The target is a bacterial enoyl-(acyl carrier protein) reductase.

Target sequence: MIGHGEGGRIINVTSVHEHEPRVGAAPYCAAKGGLGQLTQVMALELAEHHITVNAVAPGEISTPMTGQEDTDPHTESRPGIPLGRPGDAREVAAVIAFLAGPDASYVTGASWSVDGGMLRMGPQAGSHLTSHDWRRP

Starting minibinder sequence: GLFDDPDAIIQSFFFDFKTDKVYVIRKRPVRPDDPPDDDSLYVGTLVLPDESPASIKRAIRILNILGFKNANVQLPDGRIITLKELKEKYLN

Folding the sequences together gives this model.
Amino acid sequence: MIGHGEGGRIINVTSVHEHEPRVGAAPYCAAKGGLGQLTQVMALELAEHHITVNAVAPGEISTPMTGQEDTDPHTESRPGIPLGRPGDAREVAAVIAFLAGPDASYVTGASWSVDGGMLRMGPQAGSHLTSHDWRRP
Amino acid sequence: GLFDDPDAIIQSFFFDFKTDKVYVIRKRPVRPDDPPDDDSLYVGTLVLPDESPASIKRAIRILNILGFKNANVQLPDGRIITLKELKEKYLN
């Protein structure tokens, strides 16, 4: 954090559901959507304090389960995700670390998805969630 | 599974250059039994990194900058107190 002295970085953890609804999760989607908009307002209001404000919107992130603590999430298969697998917590943390660091000094008010491409599926996801058929229409 | 915690605590990370510390701010939706507040949709809790006077003063400043009047603060030992209680106990 060299050279800034007075400022800072705010990272709001939202979700792909900041942008994409999910059946059965109305309060969650409303909260994440609201946080996305609040990120933009905070970015405007806090700029005079030399604070950047950004959202990180994770998609499906694999979490350890009882008895599976050593499982590598990179070996799991998710055909409905363009990168083919869930992410892991380190991949989200790396984006947060970049946004918190000195090299992100001009990034503010952004929402960065960390979702393996999930948000881009749109109509593709509707019929292809369990296979890779969407890759070859 | 999906990243699916429908009443999930929303986490914000404040990386503060002045103190070189990270303040975690968790938010939950307002519930009907919460005390009345302005038009806030959330009840916020700031996780205090330590109980030094400098960190406490900075946390109060951070919450003011963020517009929280009635936030909660989680102490390093896990107890949750109100911002009002924090101000009364540590800034007399």
């Amino acid at each position: 954090m060299i050279g800034h002295g007075e400022g800072g970085r705010i990272i709001n953890v939202t979700s792909v559901h900041e942008h994409e609804p999910r059946v059965g999760a109305a309060p969650y989607c409303a909260a994440k959507g609201g946080l996305g908009q609040l990120t933009q307002v905070m970015a405007l209001e806090l700029a005079e304090h030399h604070i950047t404000v950004n959202a990180v919107a994770p998609g499906e992130i694999s979490t350890p389960m009882t008895g599976q603590e050593d499982t590598d999430p990179h070996t799991e298969s998710r055909p409905g995700i363009p990168l083919g697998r869930p992410g892991d917590a380190r991949e989200v943390a790396a984006v947060i670390a970049f946004l918190a660091g000195p090299d992100a000094s001009y990034v503010t008010g952004a929402s960065w998805s960390v979702d393996g491409g999930m948000l881009r599926m749109g109509p593709q996801a509707g019929s292809h969630l369990t296979s890779h058929d969407w890759r070859r229409p | 599974g999906l990243f699916d915690d429908p009443d999930a605590i929303i986490q914000s990370f404040f990386f503060d250059f002045k103190t070189d510390k990270v303040y975690v701010i968790r938010k939950r939706p307002v519930r009907p039994d919460d005390p009345p507040d302005d038009d806030s949709l959330y009840v916020g809790t700031l996780v205090l990194p330590d109980e030094s006077p400098a960190s406490i003063k900075r946390a109060i400043r951070i919450l003011n900058i963020l517009g929280f009047k009635n936030a909660n603060v989680q102490l390093p030992d896990g107890r949750i107190i109100t911002l009002k209680e924090l101000k009364e106990k540590y800034l007399n």

All structures and outcomes here come from computation, with no laboratory measurement behind them.

The first variant of the binder, Asp5Ala+Phe17Ile, is disfavored by the calculation. Asp5 has no stable target contact, whereas loop residue Phe17 lies against target Gly7, Gly8 and Arg9 and forms a backbone hydrogen bond with Gly7. The variant cannot be placed reliably on the target. Losing a flat ring over the glycines may be responsible, but neither mutation is tested alone.

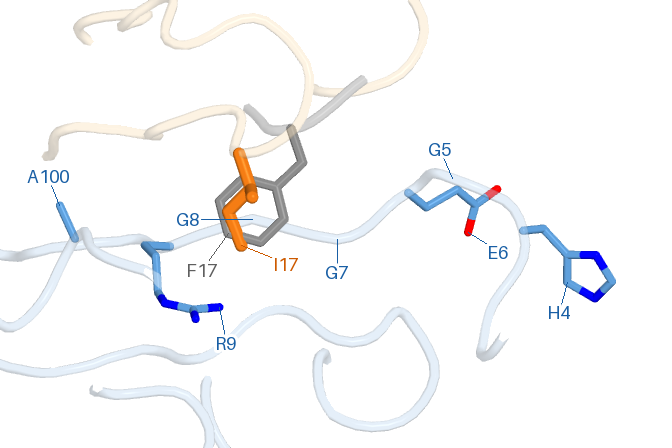
Phe17Ile near target Gly7, Gly8 and Arg9, with the old side chain gray, the new one orange and target residues blue. In every panel, a dashed line is a polar contact in that particular model; the description keeps to bonds found in a majority of the models.

Phe15His, in the binder's first strand, is neutral, so the parent sequence stays. Phenylalanine packs against target Arg9, Ile11, Ile96 and Ala100. Histidine gives up this packing but keeps the backbone hydrogen bond to Arg9 and adds a hydrogen bond to the Ala100 backbone, which may offset the loss.

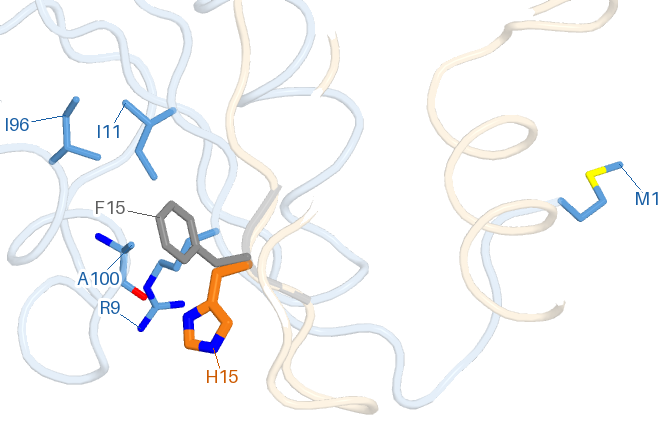
Phe15His with target Arg9, Ile11, Ile96 and Ala100.

Leu2Tyr makes no appreciable difference. Neither side chain at this loop position holds a steady contact with the target, and leucine is retained.

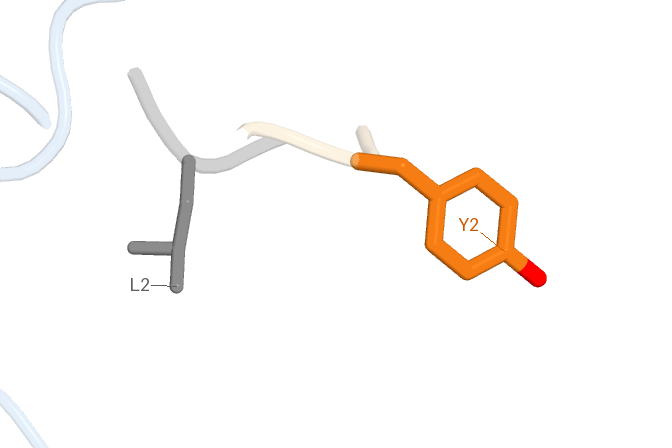
Leu2Tyr, with the old binder superimposed on the new pose and no target residue close enough to draw.

Leu66Phe is favored by the calculation and enters the parent sequence. From the first helix, leucine only grazes target Ile10, Met42 and Leu46. Phenylalanine packs against Ile10 and Met42, and the binder shifts its position. The larger ring probably reaches a hydrophobic surface that leucine covers poorly.

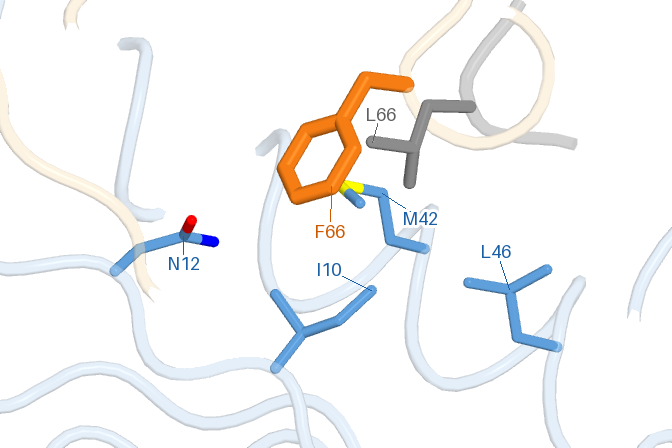
Leu66Phe with target Ile10, Met42 and Leu46.

Leu2Trp+Lys27Thr comes out level with the new parent sequence and is not kept. Leu2 now brushes target Pro27, and tryptophan extends this to packing against Ala26 and Pro27. In the second strand, threonine loses the lysine's marginal contacts with target Asn12, Leu35 and Leu38. Binder Tyr42 also loses its hydrogen bond to the backbone of target Ala31, so gains and losses may cancel.

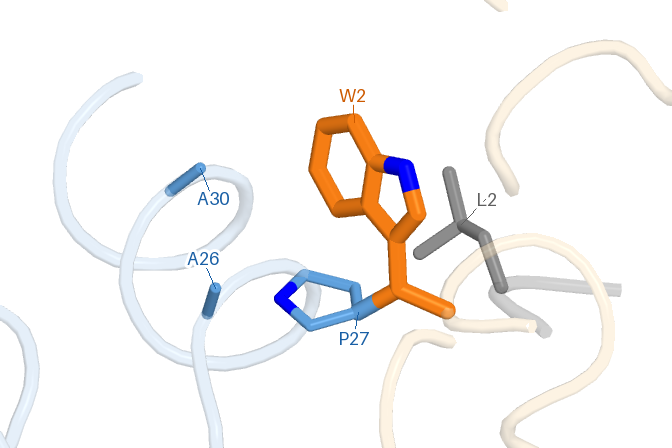
Leu2Trp with target Ala26, Pro27 and Ala30.

The calculation disfavors Ile65Arg. Both side chains pack against target Leu46 from the first helix, and binder Tyr42 even gains a hydrogen bond to the backbone of target Leu35. The contacts therefore do not explain the result, although placing a charge beside a hydrophobic residue may carry a desolvation cost.

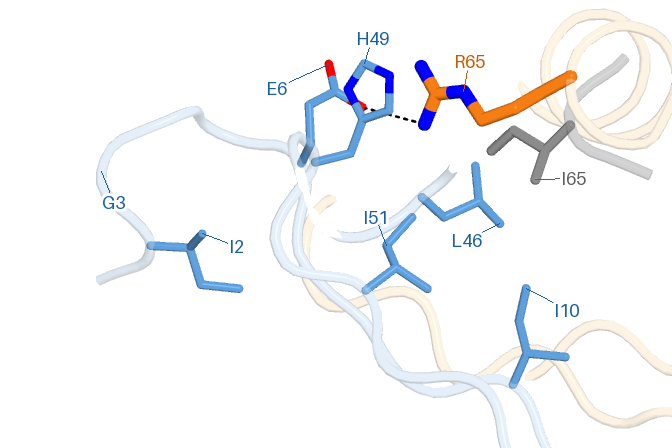
Ile65Arg with target Leu46, His49 and Ile51.

Phe15Ser+Asp16Leu is strongly disfavored, and no dependable complex is predicted. Of these first-strand neighbors, Asp16 only skims target Gly7, while Phe15 covers target Arg9, Ile11, Ile96 and Ala100. Unlike the histidine tolerated earlier, serine may be too small to replace the ring, though the leucine could also contribute.

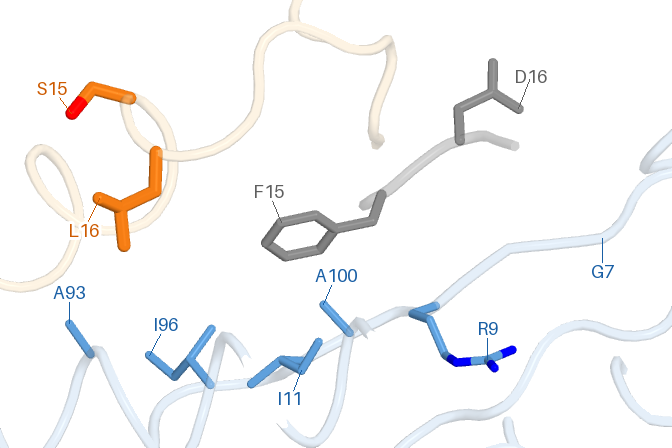
Phe15Ser+Asp16Leu superimposed on the earlier pose, near target Gly7, Arg9, Ile11 and Ile96.

Phe14Asp+Lys18Gly is also strongly disfavored by the calculation. In the parent sequence, first-strand Phe14 rests on target Ile10 and Ile51, and loop residue Lys18 scarcely reaches target Gly7. The variant has no reliable placement. A carboxylate is likely a poor partner for two isoleucines, and glycine may additionally loosen the loop.

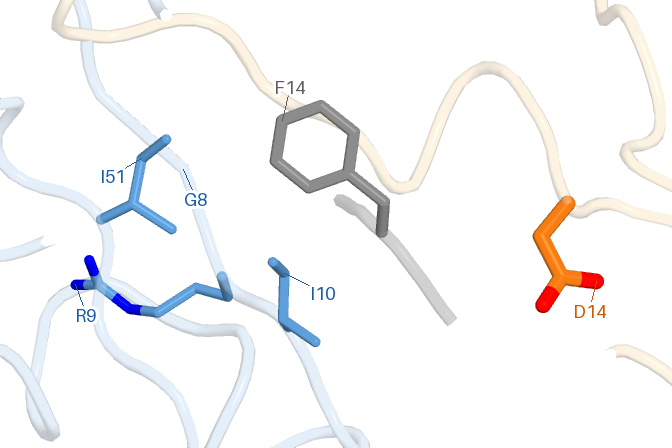
Phe14Asp superimposed on the earlier pose, near target Ile10 and Ile51.

The calculation favors Gln11His+Lys27Ile, and both mutations are carried forward. Position 11, in the first strand, keeps its backbone hydrogen bond to target Val13. Ile27 packs against target Leu38, which lysine only brushed. The gain comes despite the loss of packing between binder Ser12 and target Asn12, and of the hydrogen bond from binder Tyr42 to target Ala31. A hydrophobic partner for Leu38 is a plausible benefit, but the effects of the two mutations cannot be separated.

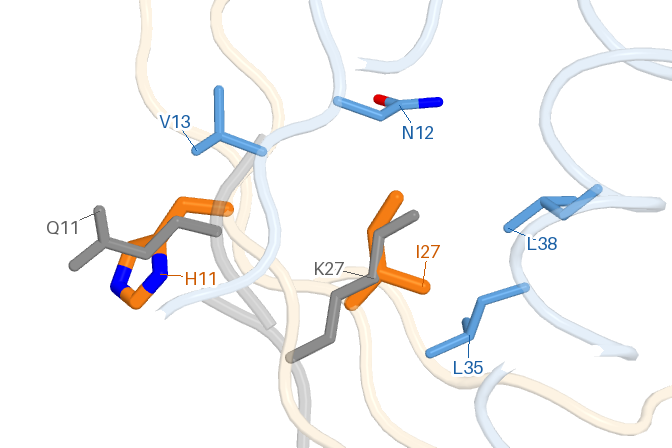
Gln11His+Lys27Ile with target Asn12, Val13, Leu35 and Leu38.

Against this parent sequence, Phe13Met+Phe15Trp is disfavored. Both first-strand positions keep their backbone hydrogen bonds, to target Ile11 and Arg9 respectively. However, methionine loses the packing against target Val13, and tryptophan, while still touching Arg9 and Ala100, loses Ile11 and Ile96. Strand pairing apparently needs the support of well-fitted side chains, and a bigger ring does not guarantee more contact.

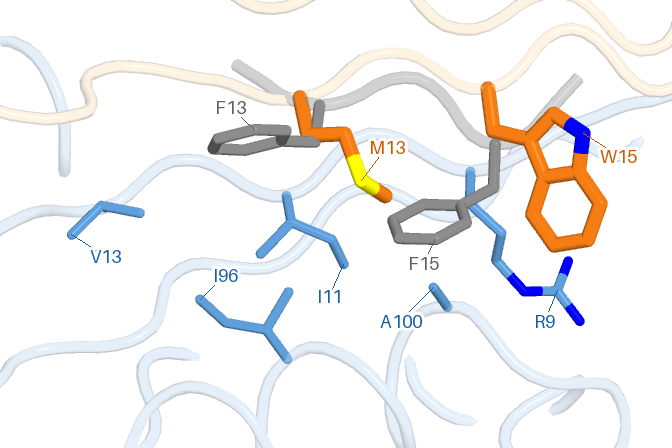
Phe13Met+Phe15Trp with target Arg9, Ile11, Val13, Ile96 and Ala100.

Ile10Leu+Phe15His is disfavored by the calculation as well. At binder position 10, in the first strand, leucine preserves contacts with target Asn12 and Leu35 and adds Val13 and Thr14. His15 again trades its predecessor's packing for a hydrogen bond to the backbone of target Ala100. That trade was neutral in an earlier parent sequence, so the penalty may arise from the leucine, the combination or the changed background.

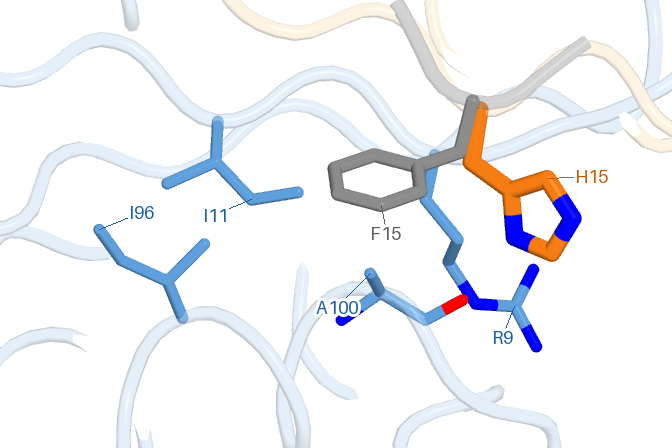
Phe15His beside target Arg9, Ile11, Ile96 and Ala100.

The single mutation Phe14Gln is strongly disfavored. Glutamine still touches target Ile10 but no longer packs against Ile51. The binder shifts, and its Phe15 loses target Ile96, although its Tyr42 regains the hydrogen bond to target Ala31. This result isolates position 14 and agrees with the aspartate variant: a hydrophobic ring on the two isoleucines appears to seat the strand in a way that polar side chains do not.

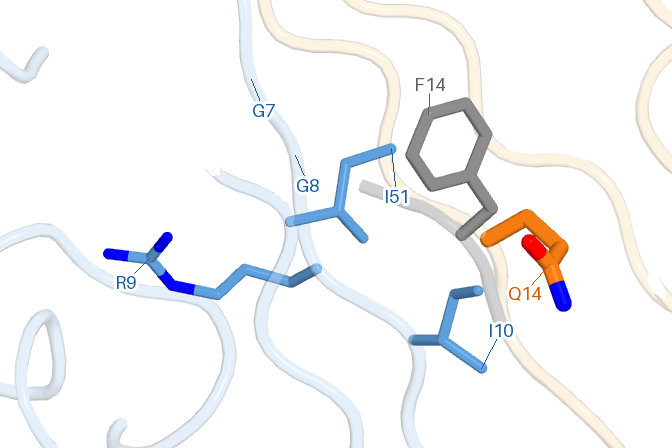
Phe14Gln with target Gly8, Ile10 and Ile51.

Arg61His+Ile65Leu is favored and becomes the parent sequence. Both positions lie in the first helix. Histidine gives up the arginine's slight contact with target His49. Ile65, which by now packs against His49, is replaced by a leucine that rests on target Leu46. Elsewhere, binder Ala8 gains packing against target Tyr28, and binder Tyr42 recovers its hydrogen bond to the backbone of target Ala31. The pair may let the whole binder settle better, but neither mutation can be credited alone.

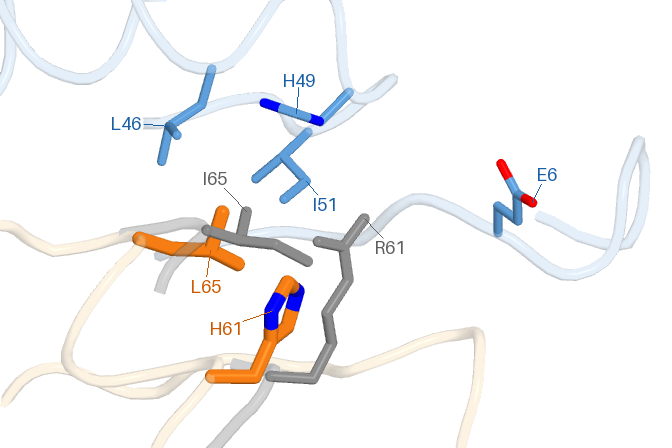
Arg61His+Ile65Leu with target Glu6, Leu46, His49 and Ile51.

The calculation is indifferent to Leu2Ile, and leucine stays. Isoleucine loses faint contacts with target Gly24 and Pro27, again suggesting that this loop position contributes little.

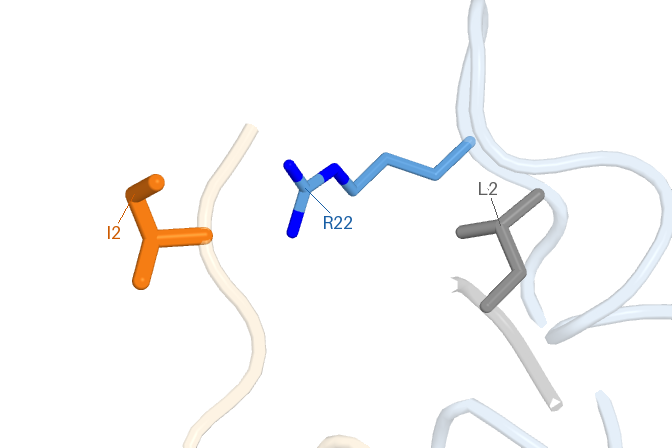
Leu2Ile near target Arg22, with the old binder superimposed on the new pose.

Asp16Gly+Phe66Met is strongly disfavored, leaving the binder without a reliable predicted position. Asp16 makes only glancing contact with target Gly7, whereas Phe66 packs against target Ile10 and Met42. Flexible methionine may fill that site less well, and glycine may destabilize the first strand. Both variants that alter Asp16 fare badly, so its sparse contact does not prove it dispensable.

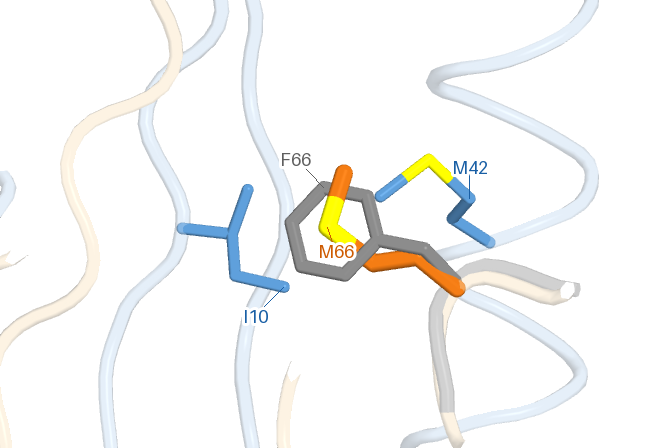
Phe66Met with target Ile10 and Met42.

Ala71Pro is neither favored nor disfavored and is not adopted. This fourth-strand position has no persistent target contact with either residue.

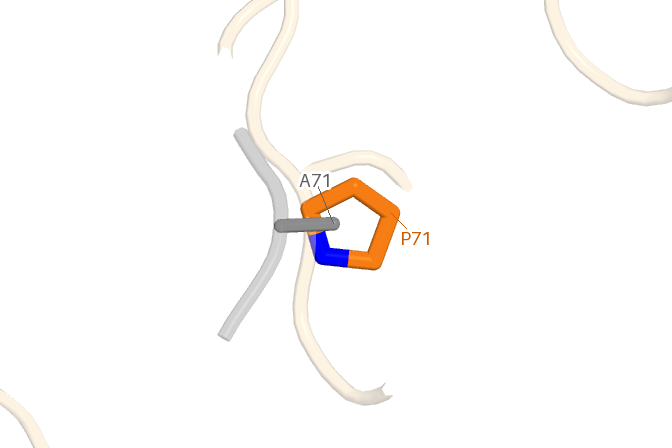
Ala71Pro, with no target residue close enough to draw.

Tyr42Trp+Arg58Asn leaves the outcome essentially unchanged, and the parent sequence stands. From the third strand, Tyr42 packs against target Ala31, Gly34 and Leu35 and hydrogen bonds to the backbones of Ala31 and Leu35. Tryptophan retains only the packing against Gly34. Binder Ala8 and Ile10 also lose target Tyr28 and Thr14, respectively, while helix position 58 has no steady contact before or after. The contacts do not reveal why these losses are tolerated.

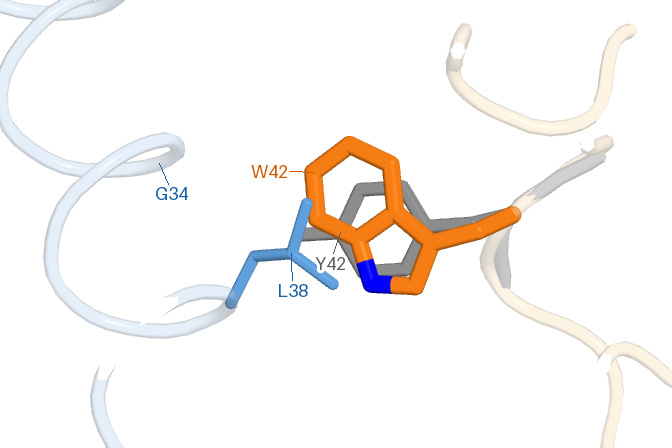
Tyr42Trp near target Gly34 and Leu38, with the old binder superimposed on the new pose.

The best design is therefore Gln11His+Lys27Ile+Arg61His+Ile65Leu+Leu66Phe. The calculation strongly favors it over the starting sequence and predicts its interface with confidence.

Final sequence: GLFDDPDAIIHSFFFDFKTDKVYVIRIRPVRPDDPPDDDSLYVGTLVLPDESPASIKRAIHILNLFGFKNANVQLPDGRIITLKELKEKYLN

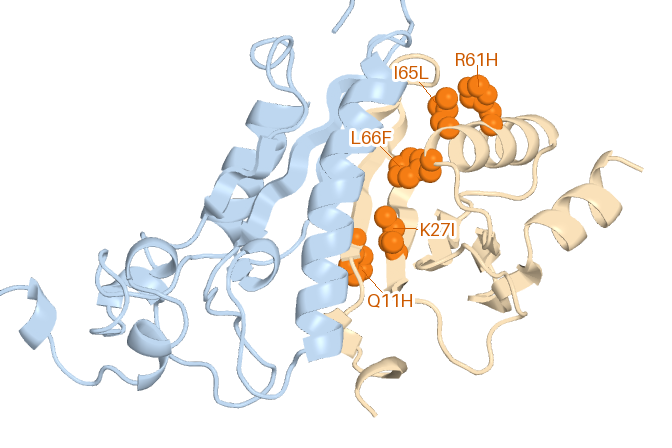
The final complex, with the target pale blue, the binder pale orange and side chains that differ from the start as orange spheres.

Against this target, the predictions favor a binder that pairs a strand with the target's own, with backbone hydrogen bonds from binder positions 11, 13, 15 and 17 to target Val13, Ile11, Arg9 and Gly7. Phenylalanines supply much of the packing along this segment. The clearest case is binder Phe14 on target Ile10 and Ile51, while support for Phe13 and Phe17 comes only from paired mutations. Position 15 suits phenylalanine, with histidine tolerated in the starting background.

Beside the strand, the predictions favor hydrophobic side chains: phenylalanine at binder position 66 for target Ile10 and Met42 and, each as part of a favored pair, leucine at 65 for target Leu46 and isoleucine at 27 near target Leu38. Binder Tyr42 contacts the target helix around Gly34 but appears replaceable by tryptophan, and the changes tried at positions 2, 58 and 71 offer little. The mutations to avoid are polar or charged residues at 14, arginine at 65, and combinations that remove an interface ring while also replacing Asp16.